Fitting a small helical binder to a DinB-like protein

A protein surface that mixes charged and nonpolar side chains poses a double problem. A binder must shield the nonpolar patches from water while giving nearby charges either a partner or room to stay hydrated. The target here, a DinB-like domain-containing protein from Planctomycetota, offered such a surface, formed largely by helices.

Target sequence: MSDLLADLTHEYRRHKDLADKSLAGLSDEAFFASPGEAVNPPAIIVKHLAGNFHSRWTDFLTTDGEKPTRDRDAEFQITTADTRPHLMADWEAAWTVLFVTLSVLTEADMGKTVPIRGEAHTVRQALLRGLTHTVYHIGQILYAARILNAQGDWLTIKPGASRESRPGYFKKPT

Starting binder, 68 residues: SDEELVQEVLDLQDEIARLTGGKADVVRQFREMRKYLKTADVARSQKRTLKRLLKLARRRAAEQAAAQ

The two are predicted to dock like this:
């Protein structure tokens, strides 16, 4: 019999898999590139989600979901410390915190109350809020990655030259 | 040392996987994290946070295993 914790774990994992596959397809340049004016690059979205996860899920049942050590504004800036390996390591650490948290929760915990910036949430409410926020940002990653990959292809093939650089669809040399 | 902290994290992950019967989601995430613990610059404070969380998770996994 499926329960809410199992369903949440499945949905979080499914969306992480989608994000990871999409991110893996980006060059380092694309990972840090804005897909459009005033649009966050994938690196920023990764940084923001990781910061959110560390804040929400670390010591989830016993502390506020907005940790005093969190600098949310810094999550939307890339510094020299924010290399791709560093950001992806932090991403994996954040997801580890989430999945471990889900693995130790029980149905008895669902009605307990946890604060987020002092506002009372049930555990159930906090987990659903976290899932929808995560899915929203992963949708942004997926969409941005498609744009950036198309822009990369365009920049390496001049407009009108793609017919010249493409052999026939079914003609491949041996 | 940093090497000792990483080893403690890895040992806790192994114990939790055993106590939970190797739940696929937990095992997968531990495998992904291990790639970065050994090859990426994961902050020492993050390793300490992971250790503390994993100690709690080990305790709860042991309690659940004992209760059936």
């Amino acid at each position: 019999m499926s329960d809410l914790l199992a369903d949440l774990t499945h949905e979080y994992r499914r969306h992480k898999d989608l994000a990871d596959k999409s991110l893996a397809g980006l060059s380092d340049e694309a990972f840090f590139a804005s897909p459009g004016e005033a649009v966050n690059p994938p690196a920023i979205i990764v940084k923001h989600l990781a910061g959110n996860f560390h804040s929400r899920w670390t010591d989830f049942l016993t502390t506020d979901g907005e940790k005093p050590t969190r600098d949310r504004d810094a999550e939307f800036q890339i510094t020299t410390a924010d290399t791709r390996p560093h950001l992806m390591a932090d991403w994996e650490a954040a997801w580890t915190v989430l999945f471990v948290t889900l693995s130790v929760l029980t149905e008895a915990d669902m009605g307990k109350t946890v604060p987020i910036r002092g506002e009372a949430h049930t555990v159930r409410q906090a987990l659903l809020r976290g899932l929808t926020h995560t899915v929203y940002h992963i949708g942004q990653i997926l969409y941005a990655a498609r744009i950036l990959n198309a822009q990369g292809d365009w920049l390496t093939i001049k407009p009108g030259a793609s017919r010249e650089s493409r052999p026939g669809y079914f003609k491949k040399p041996t | 040392s940093d090497e000792e902290l990483v080893q403690e994290v890895l040992d806790l992950q192994d114990e939790i996987a055993r106590l939970t019967g190797g739940k696929a989601d937990v095992v997968r995430q531990f495998r992904e994290m291990r790639k970065y613990l050994k090859t990426a610059d994961v902050a020492r404070s993050q390793k300490r946070t992971l250790k503390r969380l994993l100690k709690l998770a080990r305790r709860r996994a042991a309690e659940q295993a004992a209760a059936q």

Nothing was measured in the laboratory: all structures were computed, and each effect was judged from a predicted interface.

The binder's second helix initially ran past the target's charged Arg13, Asp17 and Glu92, while its third helix reached the nonpolar Val97, Val100 and Val104. Every mutation was made in the binder, and each mutant was compared with the working design, the best one found up to that point.

Gln29Asn reduced predicted binding. The binder's glutamine had hydrogen-bonded to the target's Arg13, Glu92 and Thr96 and rested against Trp95, Thr96 and Phe99. Asparagine has the same amide on a chain one carbon shorter, and it kept only the contact with Phe99. It may have brought a polar group into the interface without reaching a partner. Gln29 stayed.

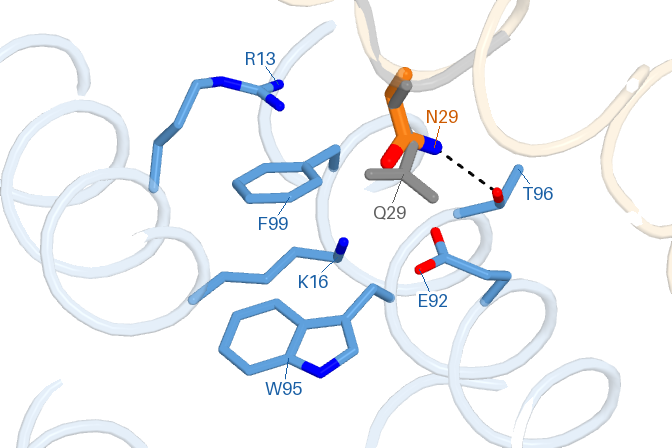
Gln29Asn near target Arg13, Glu92, Thr96 and Phe99, with the old side chain gray, the new one orange and target residues blue. In every panel, a dashed line is a polar contact in that particular model; a bond that most other predictions lack is treated as absent in the text.

Tyr36Lys together with Leu53Arg gave a large predicted loss. The tyrosine had lain against the target's Met88, Ala89 and Glu92, and the leucine against Val97 and Val100. The mutant could not be placed reliably on the target, so its contacts were unknown. Putting charges against nonpolar surface was plausibly costly, but neither mutation could be blamed alone, and both were dropped.

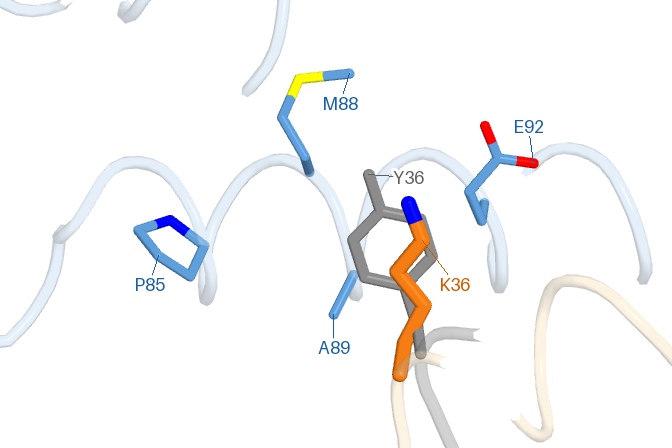
Tyr36Lys beside target Pro85, Met88, Ala89 and Glu92.

With Ala24Pro, computed binding stayed about level. Neither residue made a lasting contact from this position in the second helix. The binder shifted, however: its Ile16 and Lys23 reached the target's Val100 and Ser103, while its hydrogen bonds to His86 and Asp90 disappeared. These changes may have offset each other, and the proline was not kept.

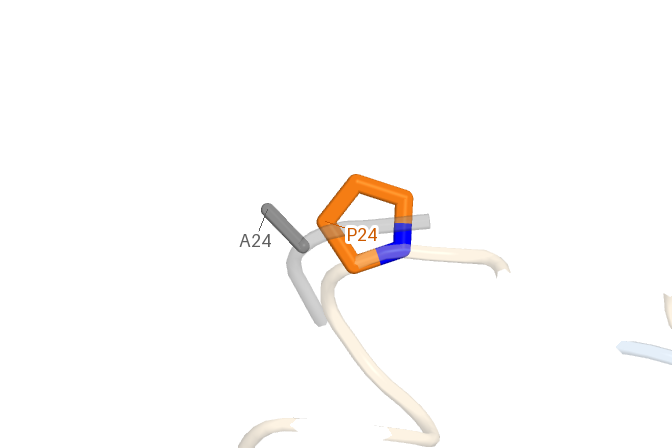
Ala24Pro, with no target residue near enough to be drawn.

Arg28Tyr left predicted binding essentially unchanged. The arginine had formed a salt bridge with the target's Asp17 while lying against the like-charged Arg13. Tyrosine preserved the packing on Arg13 and removed both attraction and repulsion, which perhaps cancelled. Arg28 remained.

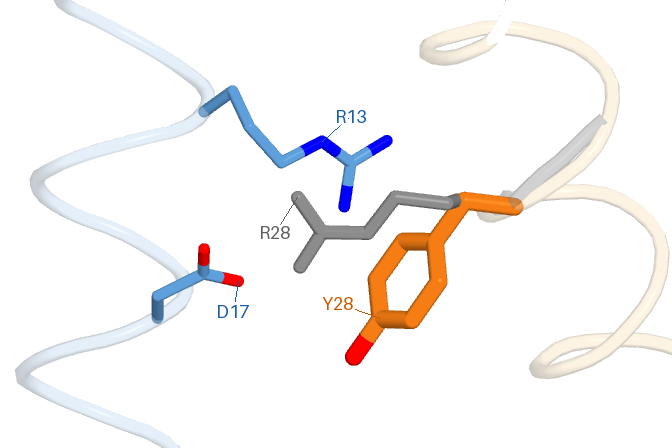
Arg28Tyr next to target Arg13 and Asp17.

Phe30Pro also made little difference to the modelled interface. The phenylalanine had covered the target's Thr96 and Val100, whereas proline, which tends to disrupt helices, held no stable contact. The binder moved, loosening some hydrogen bonds from its Gln29 and bringing its Thr20 and Leu56 against the target's Ser103 and Val104. That repacking may have compensated, but Phe30 was retained.

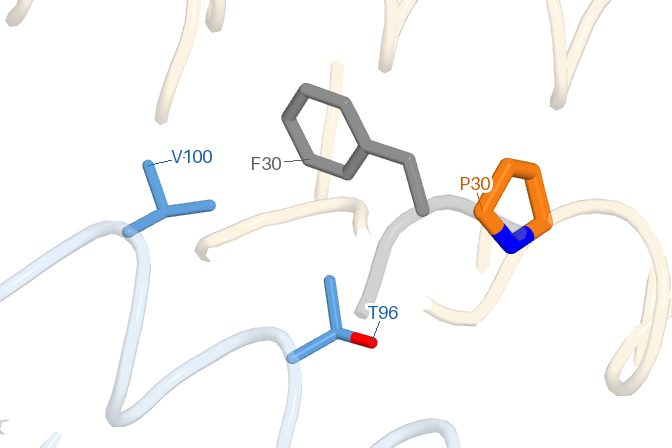
Phe30Pro facing target Thr96 and Val100.

The pair Arg31Lys and Glu32Lys produced a predicted gain. Position 31 had no persistent target contact before or after. At position 32, glutamate had sat near the target's like-charged Glu92; lysine packed against that residue and formed a salt bridge with Asp20, although it also approached the positive Lys16. The binder's Val26 additionally met the target's Phe99 and Val100. The charge reversal was a tempting explanation, but this mutant could not separate the two mutations. Both entered the working design.

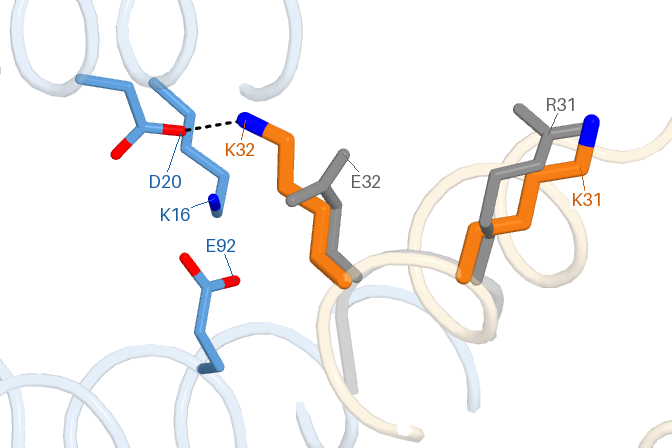
Arg31Lys and Glu32Lys with target Lys16, Asp20 and Glu92.

With Tyr36His, the modelled interface improved greatly. Histidine touched the same target residues as tyrosine, namely Met88, Ala89 and Glu92. Elsewhere, the binder's Ile16 gained a contact with the target's Val100, and its Lys23 hydrogen-bonded to the backbone of Ser103, while contacts with Pro85 and His86 faded, as did that between binder Val26 and target Phe99. A smaller, polar ring may have suited this partly charged patch and let the binder settle differently, though the contacts alone did not explain so large an effect. His36 was carried forward.

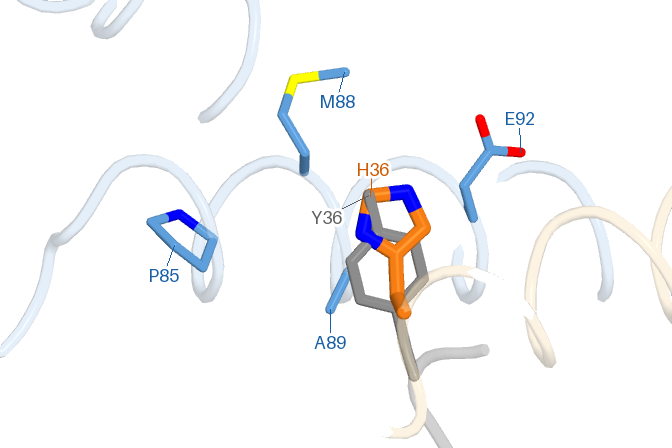
Tyr36His against target Pro85, Met88, Ala89 and Glu92.

Combining Thr20Val with Arg28Glu had no clear effect on computed binding. Binder position 20, in the first helix, only grazed the target's Ser103 and Val104 with either side chain. Glu28 still lay against the target's Arg13, free of the like-charge pairing but without the salt bridge to Asp17. Charge at position 28 again appeared to matter little, and neither mutation was adopted.

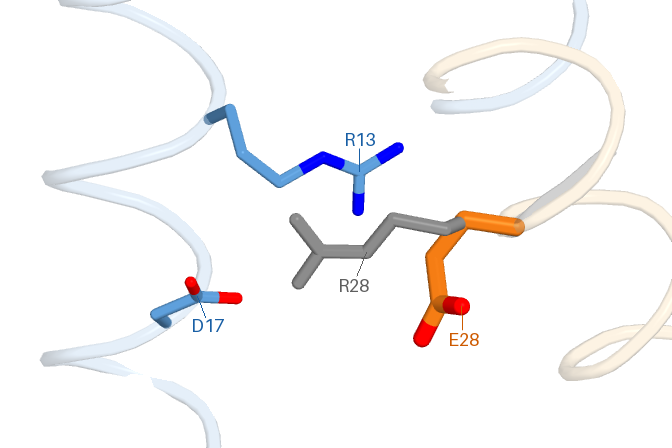
Arg28Glu alongside target Arg13 and Asp17.

Predicted binding held steady with Lys32Met. Methionine kept the packing on the target's Glu92 and gave up both the salt bridge to Asp20 and the proximity to Lys16. A neutral chain of similar length thus served about as well, suggesting that the positive charge contributed little overall. The working design kept Lys32.

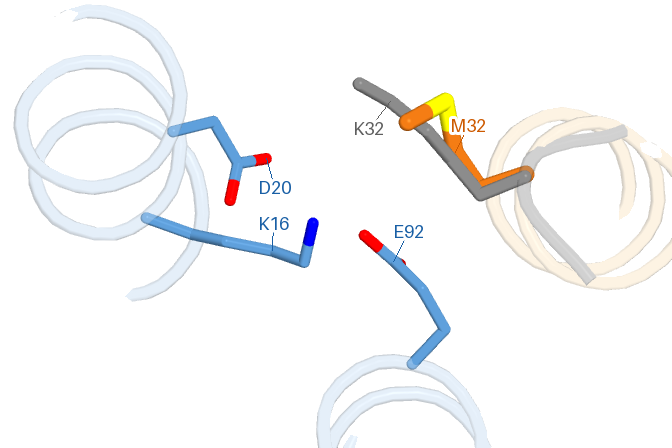
Lys32Met among target Lys16, Asp20 and Glu92.

Asp25Leu was expected neither to enhance nor to reduce affinity. In the working design, the aspartate touched the target's Thr9 and Phe99 and engaged Arg13 through a salt bridge and a backbone hydrogen bond. Leucine retained only the Thr9 and Phe99 contacts. Its nonpolar surface may have made up for the lost polar interactions, but Asp25 was not replaced.

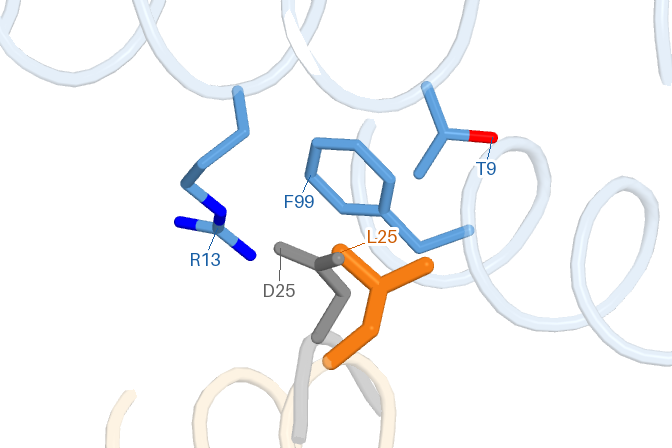
Asp25Leu near target Thr9, Arg13 and Phe99.

Asp25Glu paired with Leu56Tyr brought no appreciable predicted gain or loss. Glutamate preserved the salt bridge to the target's Arg13, though not the backbone hydrogen bond. Tyr56, in the third helix, still touched the target's Val104, and it also reached Asp59 and hydrogen-bonded to the backbone of Leu61. The binder's Arg52 formed a salt bridge with that same Asp59, while its Leu53 left the target's Thr96. The added contacts yielded no net benefit, and the pair was set aside.

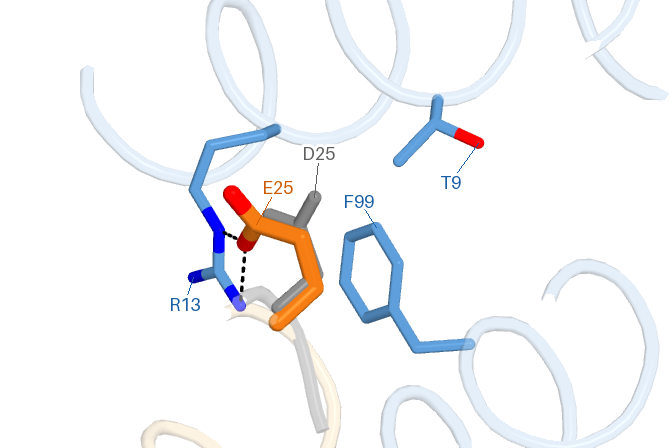
Asp25Glu near target Thr9, Arg13 and Phe99.

Lys32Glu, a return to the starting residue, left computed binding roughly where it was. Glutamate lost the salt bridge to the target's Asp20 and again faced the like-charged Glu92, yet still packed against it. This weakened the charge explanation for the earlier predicted gain: with Lys31 and His36 present, position 32 accepted positive, neutral and negative side chains. Lys32 stayed in place.

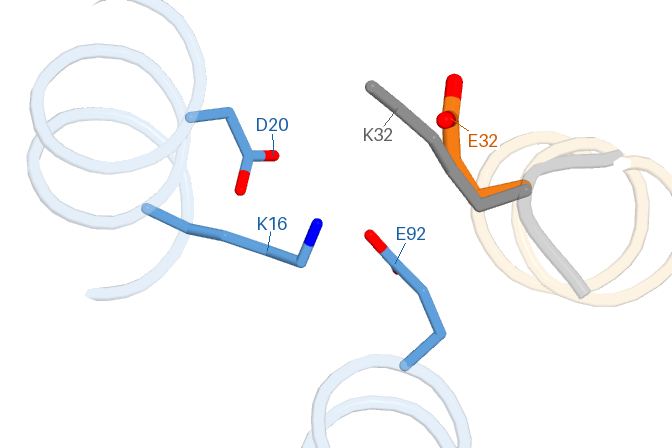
Lys32Glu among target Lys16, Asp20 and Glu92.

His36Phe sent computed binding sharply down. Phenylalanine met the target's Met88, Ala89 and Glu92 just as histidine had. Farther away, however, the binder's Leu53 lost the target's Thr96 and Val100, and its Leu56 lost Val104, which its Gln64 now touched. Since both tyrosine and phenylalanine did much worse than histidine, an aromatic ring was evidently not enough. The small size or the ring nitrogens of histidine may have helped seat the binder, and His36 was kept.

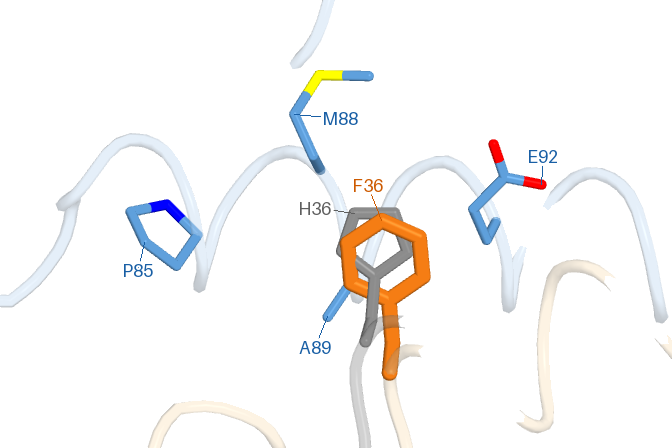
His36Phe against target Pro85, Met88, Ala89 and Glu92.

For Leu56His, the modelled interface was about as good as before. Leucine had packed against the target's Val104, which histidine merely brushed. Meanwhile the binder's Thr20 and Arg60 picked up contacts with the target's Ser103 and Leu61. Close packing from position 56 therefore seemed dispensable, although the leucine remained.

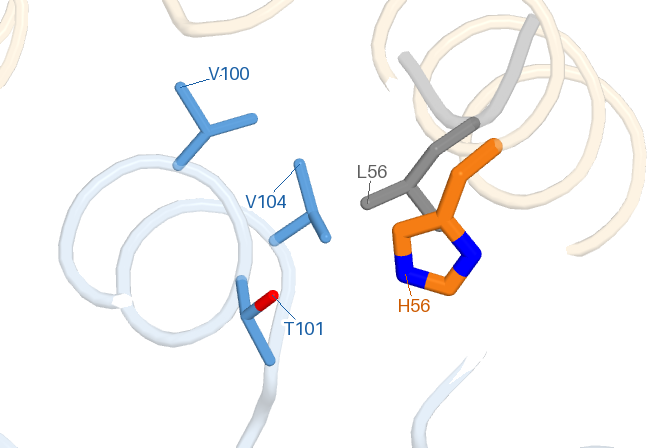
Leu56His near target Val100, Thr101 and Val104.

Arg28Lys was neutral for predicted binding. Lysine reproduced the arginine's salt bridge to the target's Asp17 and its position against the like-charged Arg13. One long, positive side chain apparently stood in for another, and the working design was unaltered.

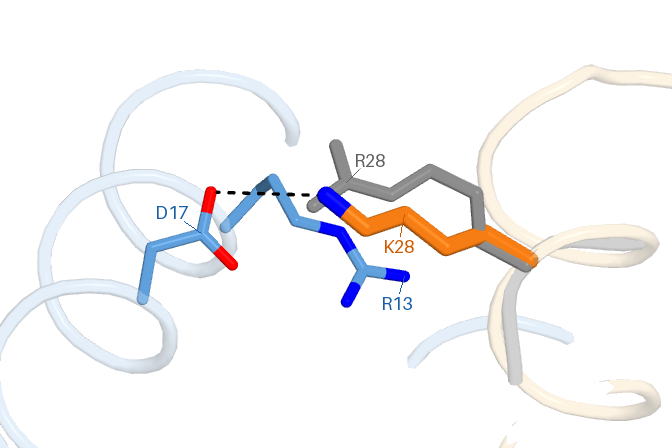
Arg28Lys next to target Arg13 and Asp17.

When Arg28Lys was joined by Gln29Ala, predicted binding was again much the same. Lys28 stayed against the target's Arg13 but no longer bridged to Asp17. Alanine gave up all the glutamine's hydrogen bonds and touched only the target's Thr96. Lost hydrogen bonds alone were therefore an unlikely explanation for the asparagine result. An unpartnered amide may cost more than a methyl group, although the two were tested in different backgrounds. Neither mutation was taken up.

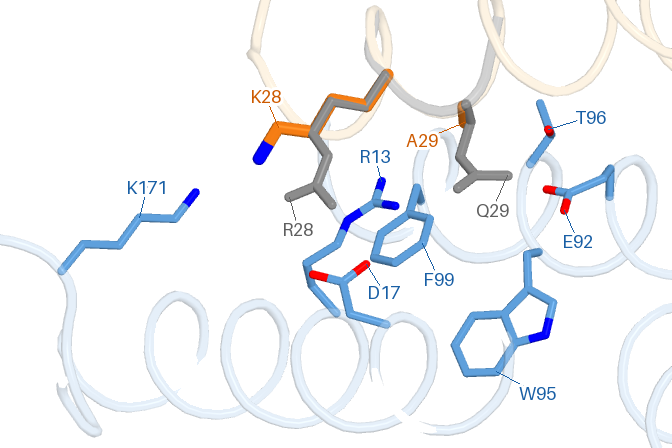
Arg28Lys and Gln29Ala with target Arg13, Asp17, Glu92, Trp95, Thr96 and Phe99.

The best design overall carried Arg31Lys, Glu32Lys and Tyr36His. Its interface was predicted with confidence and was much improved over the starting model.

Final binder: SDEELVQEVLDLQDEIARLTGGKADVVRQFKKMRKHLKTADVARSQKRTLKRLLKLARRRAAEQAAAQ

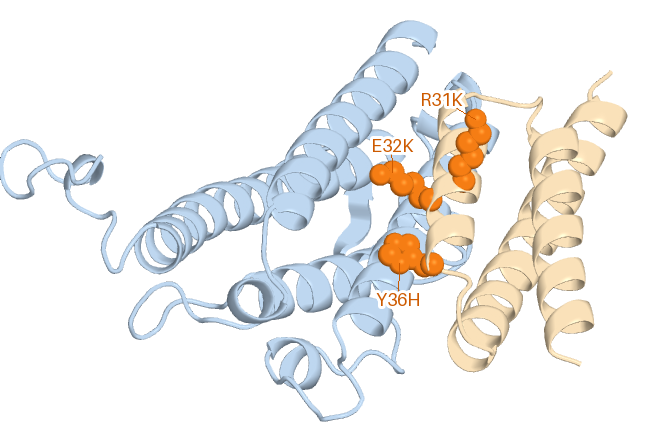
The final complex, with the target pale blue, the binder pale orange and side chains that differ from the start as orange spheres.

The predictions favored, above all, histidine at binder position 36, against the target's Met88, Ala89 and Glu92. They were also consistent with nonpolar cover for the target's Thr96, Val97 and Val100, supplied by the binder's Leu53 with help from Ile16, Val26, Phe30 and Met33, although Phe30 proved replaceable and most of these were never varied alone. At binder position 29, glutamine provided a hydrogen-bond network, but alanine was tolerated alongside Lys28. Positions 25, 28 and 32, facing the target's charged residues, showed no clear charge preference when varied, and position 56 was similarly permissive. The predictions argued against tyrosine or phenylalanine at 36, asparagine at 29, and the combination of lysine at 36 with arginine at 53.